# Editing a minibinder against a Bacillota pseudouridine synthase

The target was a pseudouridine synthase from Bacillota, possibly a single domain of it.

Target sequence: MSRERLDKILALHVTDSRKDAGAMIRRGEIAVNGKVVKKADFKVDTLLDEVTINGEPLSIKEFVYLMMNKPSGVLSAARDARAQTVVDLLPPVLKRRGLFPAGRLDRDTEGLLIITDDGAYAHRMLMPKSNVYKHYEAVLARPVTADDVAAFENGVVLKDRVCLPAKLEVLEEGEHPLVRVRIHEGKFHQVKRMFLARNNEVLKLKRVKIGALVLDNTLKPGEAREMSVEEANSVFL

Starting binder sequence: MNFSEEVREEIKELLRRIIRAAGKDPNEVFITADELFSVLDREGPEILEEAVEEAVDYFYDGDNEKLKEALKKILKRLE

Folding the sequences together gives this model.
Amino acid sequence: MSRERLDKILALHVTDSRKDAGAMIRRGEIAVNGKVVKKADFKVDTLLDEVTINGEPLSIKEFVYLMMNKPSGVLSAARDARAQTVVDLLPPVLKRRGLFPAGRLDRDTEGLLIITDDGAYAHRMLMPKSNVYKHYEAVLARPVTADDVAAFENGVVLKDRVCLPAKLEVLEEGEHPLVRVRIHEGKFHQVKRMFLARNNEVLKLKRVKIGALVLDNTLKPGEAREMSVEEANSVFL
Amino acid sequence: MNFSEEVREEIKELLRRIIRAAGKDPNEVFITADELFSVLDREGPEILEEAVEEAVDYFYDGDNEKLKEALKKILKRLE
Repeated sequence: MSRERLDKILALHVTDSRKDAGAMIRRGEIAVNGKVVKKADFKVDTLLDEVTINGEPLSIKEFVYLMMNKPSGVLSAARDARAQTVVDLLPPVLKRRGLFPAGRLDRDTEGLLIITDDGAYAHRMLMPKSNVYKHYEAVLARPVTADDVAAFENGVVLKDRVCLPAKLEVLEEGEHPLVRVRIHEGKFHQVKRMFLARNNEVLKLKRVKIGALVLDNTLKPGEAREMSVEEANSVFL
Repeated sequence: MNFSEEVREEIKELLRRIIRAAGKDPNEVFITADELFSVLDREGPEILEEAVEEAVDYFYDGDNEKLKEALKKILKRLE
């Protein structure tokens, strides 16, 4: 990793324009390691230096990987003209330009969401050949039968296709049981459609694990934290 | 398809952005596709959303040429 020009870093993570980045620098809005810098070509070390914009921290790492406990009712998108997105929920210290959700969750689905600006990582995680298992917990409208468990293992038959083999496990019995579903594909509304095909309905859905990456239970809904590269890469395990 | 001229033009511009980014800027594909899906979920018919999702699957398979071809067909049908 080499040292980079300050204006390039700001254009990448803040402004999308070297001209606008230069203007910010010349106005004295940028400090490096606590000292205001007014030279656009000032070199910063993206691993060691601390950059602030008007006192607010900016991450200048090459890539960031964030874990969010996604709440219900929020869009899995980088931005939207009308509705609140998962990126809008990030605290300023974690925000920067170019962040997007890797592996979308439906608006009303909760749980483990990865937010990153590493497109290659996201692409690899979502590529079917990677066989990344996703684990969901669901509250169902009706009890699960042994035939349902067998149907998931054999591949649930939908109107338009047969699903890959999955695993269905009852965690808590009852009129509205809590179940775990393990799939390694993620087609449009798949978990909900699988239960509909079994004459059942998902009342609540939460992703709890991607590969070996487990949702951090200390995160309240809407909260996020940075992951290490090792944590982020555990999705492939 | 029964959506306003403003929404139609927004969808068309998002499709063009993905086509331009395909094979060049995967981050822009992710960002723009998510934005397009949120517009379609809110404003568009389900059949169009399904067509766009099928096209974007080519991106996940690493086939940017098929992605572009599929999106261009969708774009042409919106005219």

All structures and binding changes described here were predicted by computation, and none was measured.

## Round 1: valine in place of Phe30, tryptophan in place of Asp34

This pair of edits in the binder's second helix was predicted to diminish binding. Phe30 had rested against the target's Phe100, Gly119, Ala122, His123 and Leu126, whereas the smaller valine reached only Phe100. Tryptophan gave up the salt bridge from Asp34 to target Arg104, but spread toward Pro101, Gly103 and Leu126 and hydrogen-bonded to the Pro101 backbone. Either loss could have outweighed the new contacts. The starting design remained the parent, the best design so far.

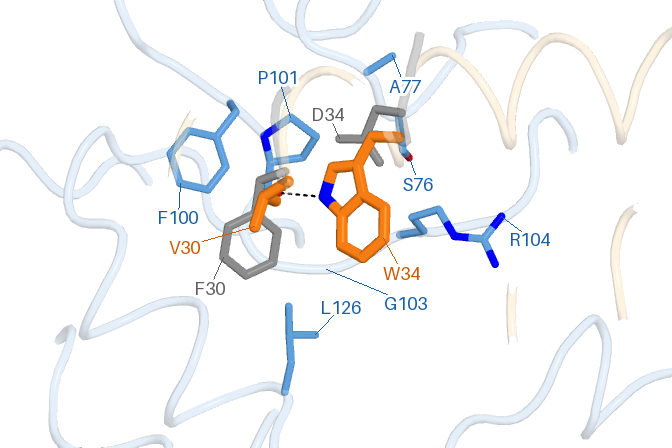
Trp34 and Val30 near target Ala77, Phe100, Pro101, Arg104 and Leu126, with old side chains gray, new ones orange and target residues blue. Throughout, dashed lines are the polar contacts of just the one model drawn; some don't hold up in repeat predictions, and the text doesn't count them.

## Round 2: tryptophan in place of Glu35, leucine in place of Gly62

The calculation disfavored these edits, and neither was kept. In the second helix, tryptophan lay against target Arg79 and Asp80 but could not reproduce the salt bridge from Glu35 to Arg79. In a binder loop, Gly62 had only grazed target His123, while leucine met both His123 and Met127. The added surface may not have repaid the lost charge pair or the loss of glycine's backbone freedom.

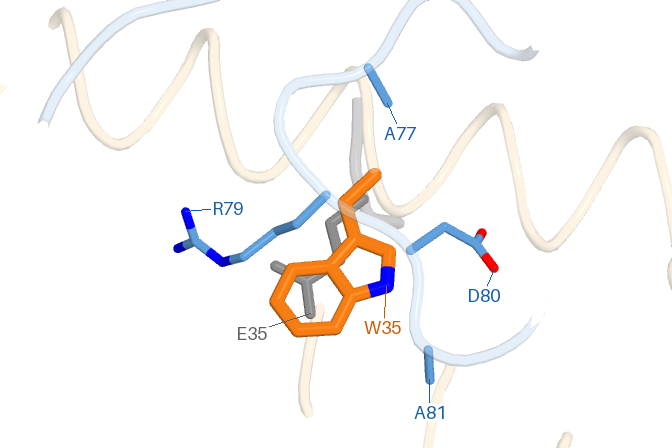
Tryptophan in place of Glu35, beside target Arg79 and Asp80.

## Round 3: serine in place of Glu53

This edit in the third helix was predicted to boost binding, and the design became the parent. Serine touched target Phe188, as glutamate had. The gains appeared elsewhere: binder Glu50 formed a salt bridge with target Arg193, though it also approached the like-charged Asp160, and binder Asp61 met target Pro128. A small, neutral side chain may have let this acidic helix settle more comfortably against the aromatic ring.

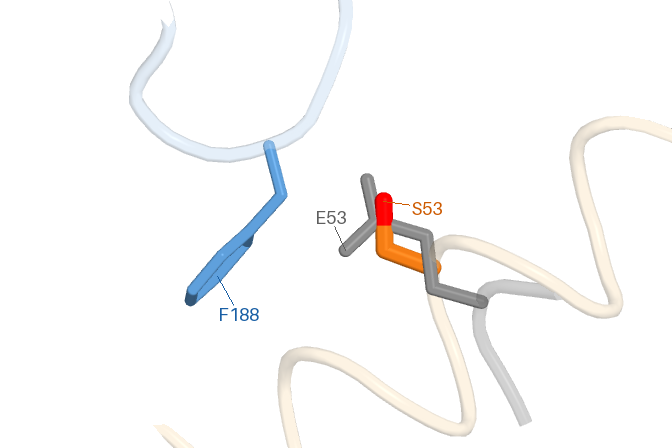
Serine in place of Glu53, beside target Phe188.

## Round 4: tyrosine in place of Phe30

By the model, the tyrosine variant was far less likely to bind, so the parent stood. The ring kept most of its neighbors and gained a hydrogen bond to the backbone of target His123, but lost Gly119. Binder Asn27 also left target Phe100, and new salt bridges elsewhere did not compensate. Since only a hydroxyl had been added, this largely nonpolar site seemed to have little room for extra length or polarity.

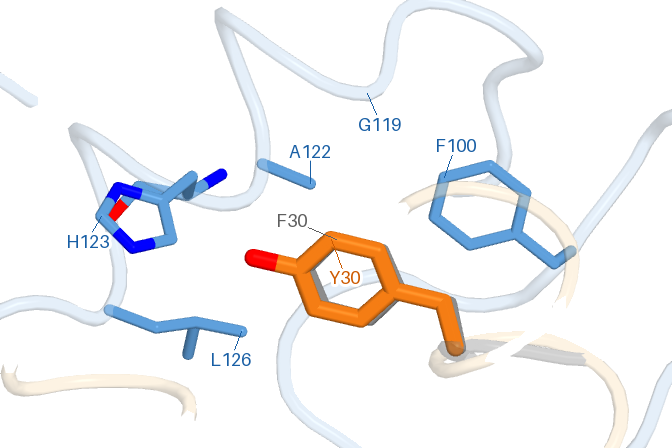
Tyrosine in place of Phe30, among target Phe100, Gly119, Ala122, His123 and Leu126.

## Round 5: asparagine in place of Asp34

Asparagine was disfavored by the calculation and was dropped. In this parent, Asp34 touched target Ala77 and no longer bridged to Arg104. The amide kept Ala77 and added a hydrogen bond to the target's Pro101 backbone. Meanwhile, binder Ile31 lost target Ala78 and binder Asp61 lost Pro128. A small shift in the binder's seating might have been responsible, since the local contacts did not explain the decline.

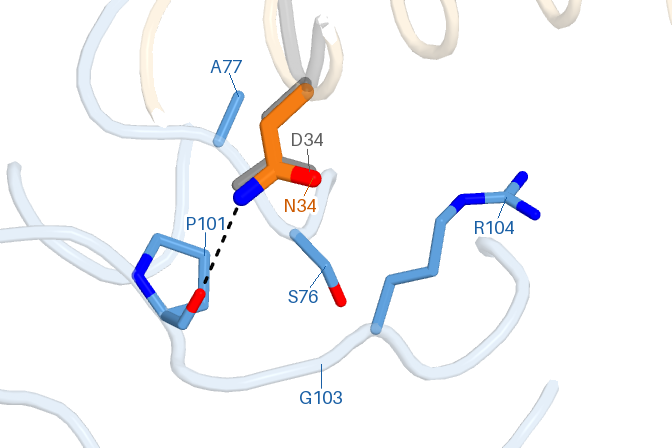
Asparagine in place of Asp34, near target Ala77, Pro101 and Arg104.

## Round 6: alanine in place of Arg17, tyrosine in place of Phe59

Together these edits were predicted to diminish binding, leaving the parent unchanged. Alanine in the first helix removed a positive charge near target Arg79 and made no lasting contact, while binder Glu28 gained a salt bridge to that arginine. In the third helix, tyrosine preserved both the contact and the backbone hydrogen bond that Phe59 had made with target His123. Apart from binder Asp61 leaving target Pro128, the contacts offered little explanation.

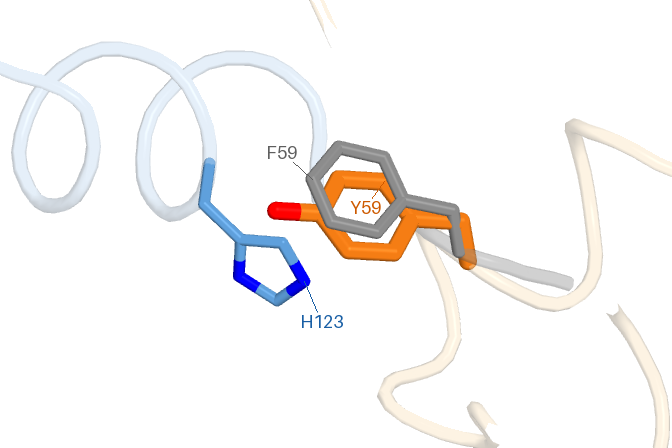
Tyrosine in place of Phe59, beside target His123.

## Round 7: lysine in place of Arg42

Predicted binding fell sharply with this second-helix edit, and arginine was retained. Lysine preserved the salt bridge to target Asp80 and stayed near the positive Arg82, but no longer lay against it. Flat guanidinium groups can stack despite their like charges, which lysine's amine cannot imitate. Arginine's shape therefore appeared to matter along with its charge.

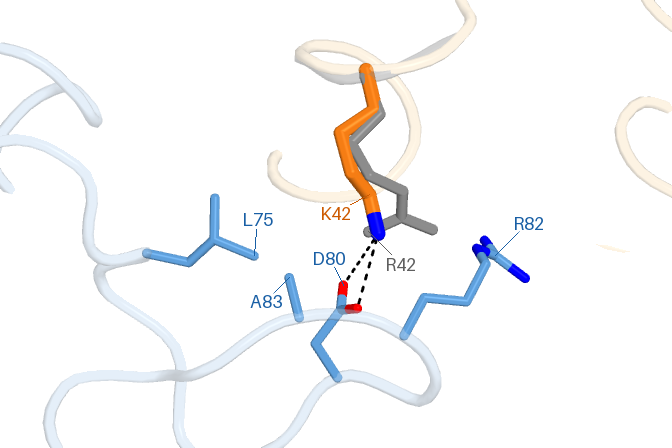
Lysine in place of Arg42, near target Leu75, Asp80 and Arg82.

## Round 8: aspartate in place of Glu50

The shorter acid made the design less likely to bind, by the model, and was not kept. From the third helix, Glu50 had leaned on target Phe188 and formed a salt bridge with Arg193. Aspartate escaped the nearby negative charge of target Asp160, but lost the bridge and only brushed Phe188. It seemed too short to serve either partner.

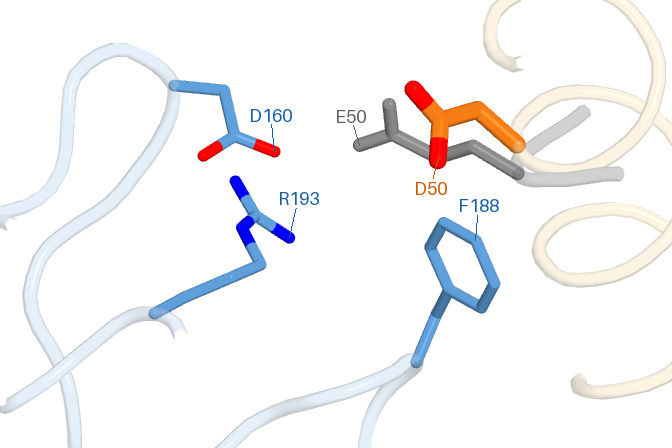
Aspartate in place of Glu50, with target Asp160, Phe188 and Arg193.

## Round 9: asparagine in place of Glu50, glutamate in place of Asp61

These third-helix edits left predicted binding essentially unchanged, and the parent stayed. Asparagine held on to target Phe188 while shedding both the Arg193 bridge and the repulsion from Asp160, changes that may have canceled. Glu61 touched target Pro128 as aspartate had. Set beside round 8, this hinted that contact with Phe188 mattered more than the bridge, although the second edit blurred the comparison.

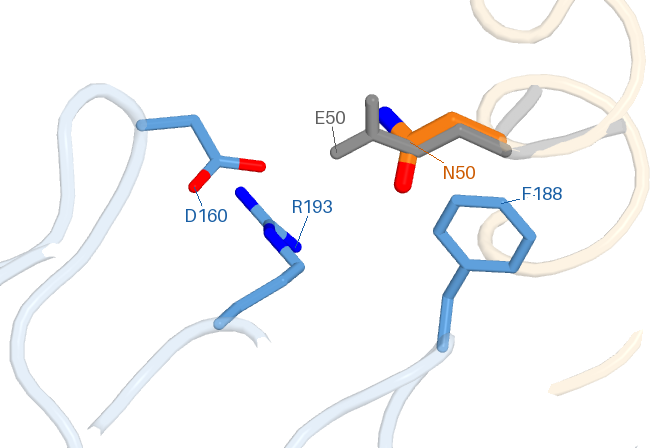
Asparagine in place of Glu50, with target Asp160, Phe188 and Arg193.

## Round 10: alanine in place of Ser38, glutamate in place of Asp41

The calculation favored this second-helix pair, and both edits were carried into the new parent. Alanine kept serine's contact with target Leu75, offering a nonpolar group to a nonpolar neighbor. Asp41 had formed a salt bridge with target Arg107. The longer glutamate bridged to Arg104 instead, hydrogen-bonded to the Arg107 backbone and lay along Leu75, Arg107 and the like-charged Asp106. Binder Asp34, Glu35 and Arg42 also gained contacts, while Asn27 and Ile31 lost some. Better reach and a better match to Leu75 were both plausible causes, and the credit could not be divided.

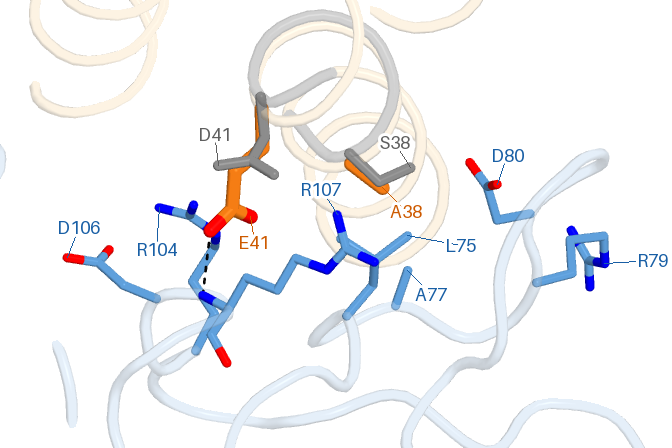
Glu41 and Ala38 in place of Asp41 and Ser38, near target Leu75, Arg104, Asp106 and Arg107.

## Round 11: alanine in place of Phe30, asparagine in place of Arg42

The model rated this design less likely to bind, and it was set aside. Alanine made no persistent contact in the site Phe30 had filled, and binder Asn27 lost its hydrogen bonds to the backbones of target Asp117 and Gly119. Asparagine traded arginine's contacts with target Leu75, Asp80 and Arg82 for a hydrogen bond to Arg107. Both edits probably contributed, though the contacts did not explain why the penalty was milder than in round 4 or 7.

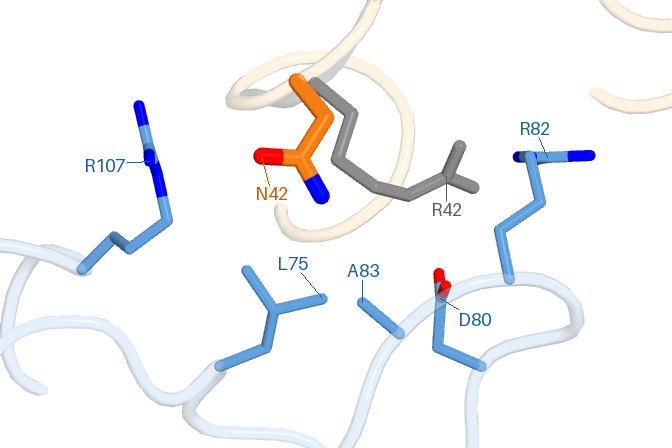
Asparagine in place of Arg42, with target Leu75, Asp80, Arg82 and Arg107.

## Round 12: tyrosine in place of Arg42, phenylalanine in place of Glu49

This combination was predicted to diminish binding greatly and was discarded. Tyrosine rested against target Arg107, abandoning Leu75, Arg82 and the Asp80 salt bridge. In the third helix, phenylalanine touched target Phe188, as Glu49 already had. The earlier lysine result made the loss of Arg42 the likelier cause, without clearing Phe49.

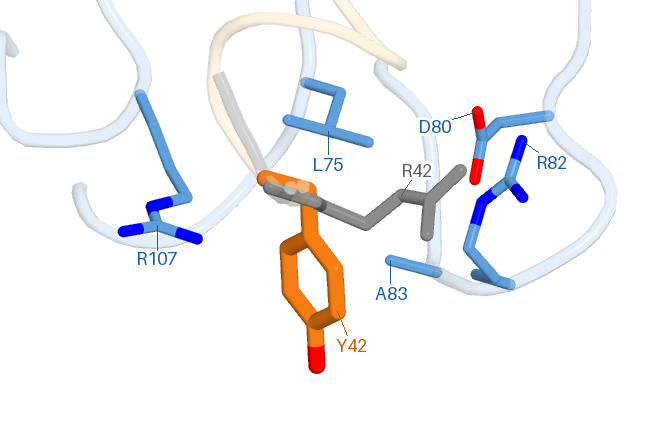
Tyrosine in place of Arg42, with target Leu75, Asp80, Arg82 and Arg107.

## Round 13: asparagine in place of Asp34

On the current parent, the calculation showed no clear preference, so aspartate stayed. Asparagine kept target Ala77 and Pro101, touched Arg104 and again hydrogen-bonded to the Pro101 backbone. Unlike in round 5, no contacts were lost elsewhere. The edit's effect seemed to depend on its surroundings, and the hydrogen bond brought no net predicted benefit in either setting.

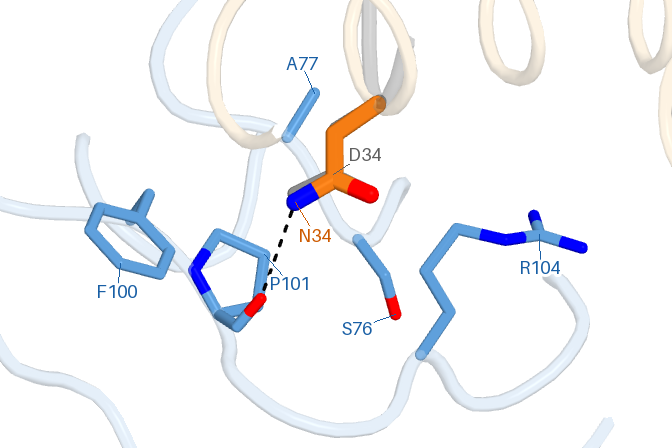
Asparagine in place of Asp34, near target Ala77, Pro101 and Arg104.

## Round 14: leucine in place of Ala38

Leucine was strongly disfavored by the calculation, and alanine remained. The larger side chain reached beyond target Leu75 to Ala77 and Asp80, and some contacts returned elsewhere, including the bridge from binder Asp34 to target Arg104. However, binder Glu41 lost its hydrogen bond to Arg107, Glu10 its bridge to Arg82, and Asp34 its contact with Pro101. The bulk probably forced the helix into a poorer position against the target's loops.

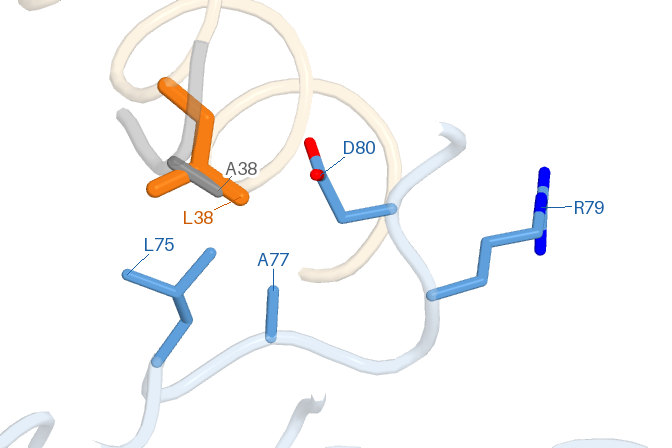
Leucine in place of Ala38, near target Leu75, Ala77 and Asp80.

## Round 15: methionine in place of Ala38, aspartate in place of Tyr60

By the model, this design was much less likely to bind, and the parent was retained. The binder could not be placed reliably, so the new contacts were unknown. Ala38 had sat against target Leu75, and Tyr60, in the third helix, against Leu126. Crowding at the first site and a charge beside leucine at the second were possible explanations.

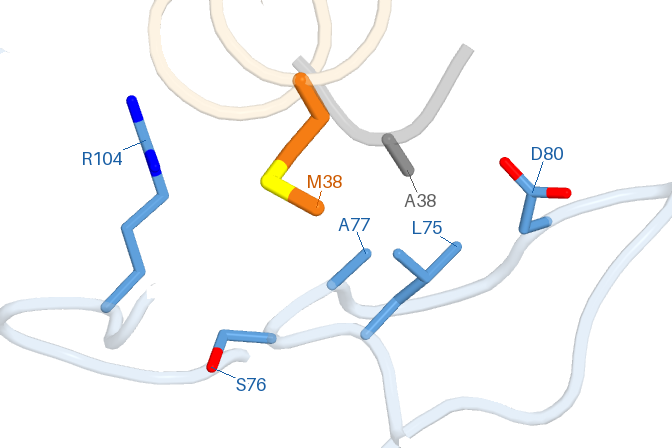
Methionine in place of Ala38, with target Leu75, Ala77 and Asp80.

## The final design

The best design was the parent from round 10, with serine in place of Glu53, alanine in place of Ser38 and glutamate in place of Asp41. It was predicted to bind far better than the start, with a confidently modelled interface.

Final binder sequence: MNFSEEVREEIKELLRRIIRAAGKDPNEVFITADELFAVLEREGPEILEEAVSEAVDYFYDGDNEKLKEALKKILKRLE

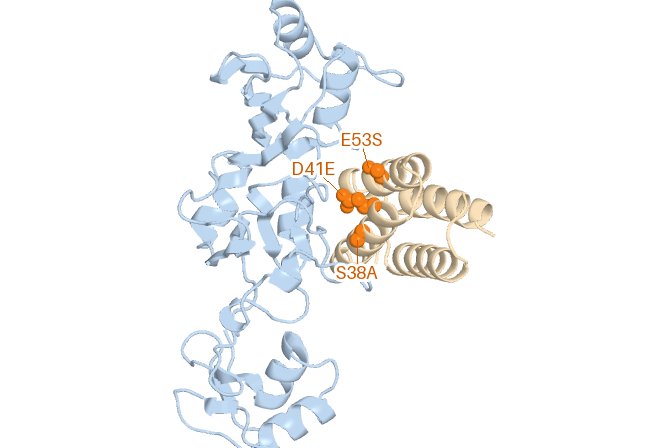
The whole final complex, with the target pale blue, the binder pale orange and side chains that differ from the start as orange spheres.

## What the target wanted from a binder

Along the binder's second helix, the predictions favored phenylalanine at position 30, between target Phe100 and Leu126, and arginine at 42, against Asp80 and Arg82. They also favored a small residue at 38 beside target Leu75, together with glutamate at 41 reaching Arg104 and Arg107. Acids at 34 and 35 were never bettered.

Along the third helix, the predictions favored serine over glutamate at 53, and a residue at 50 that stayed against target Phe188. Binder Phe59 and Tyr60 covered target His123 and Leu126, though neither was tested alone.

The changes to avoid, by the model, were bulk at 38, aspartate at 50 and even close substitutes for Phe30 or Arg42. Extra contacts and hydrogen bonds did not by themselves improve predicted binding.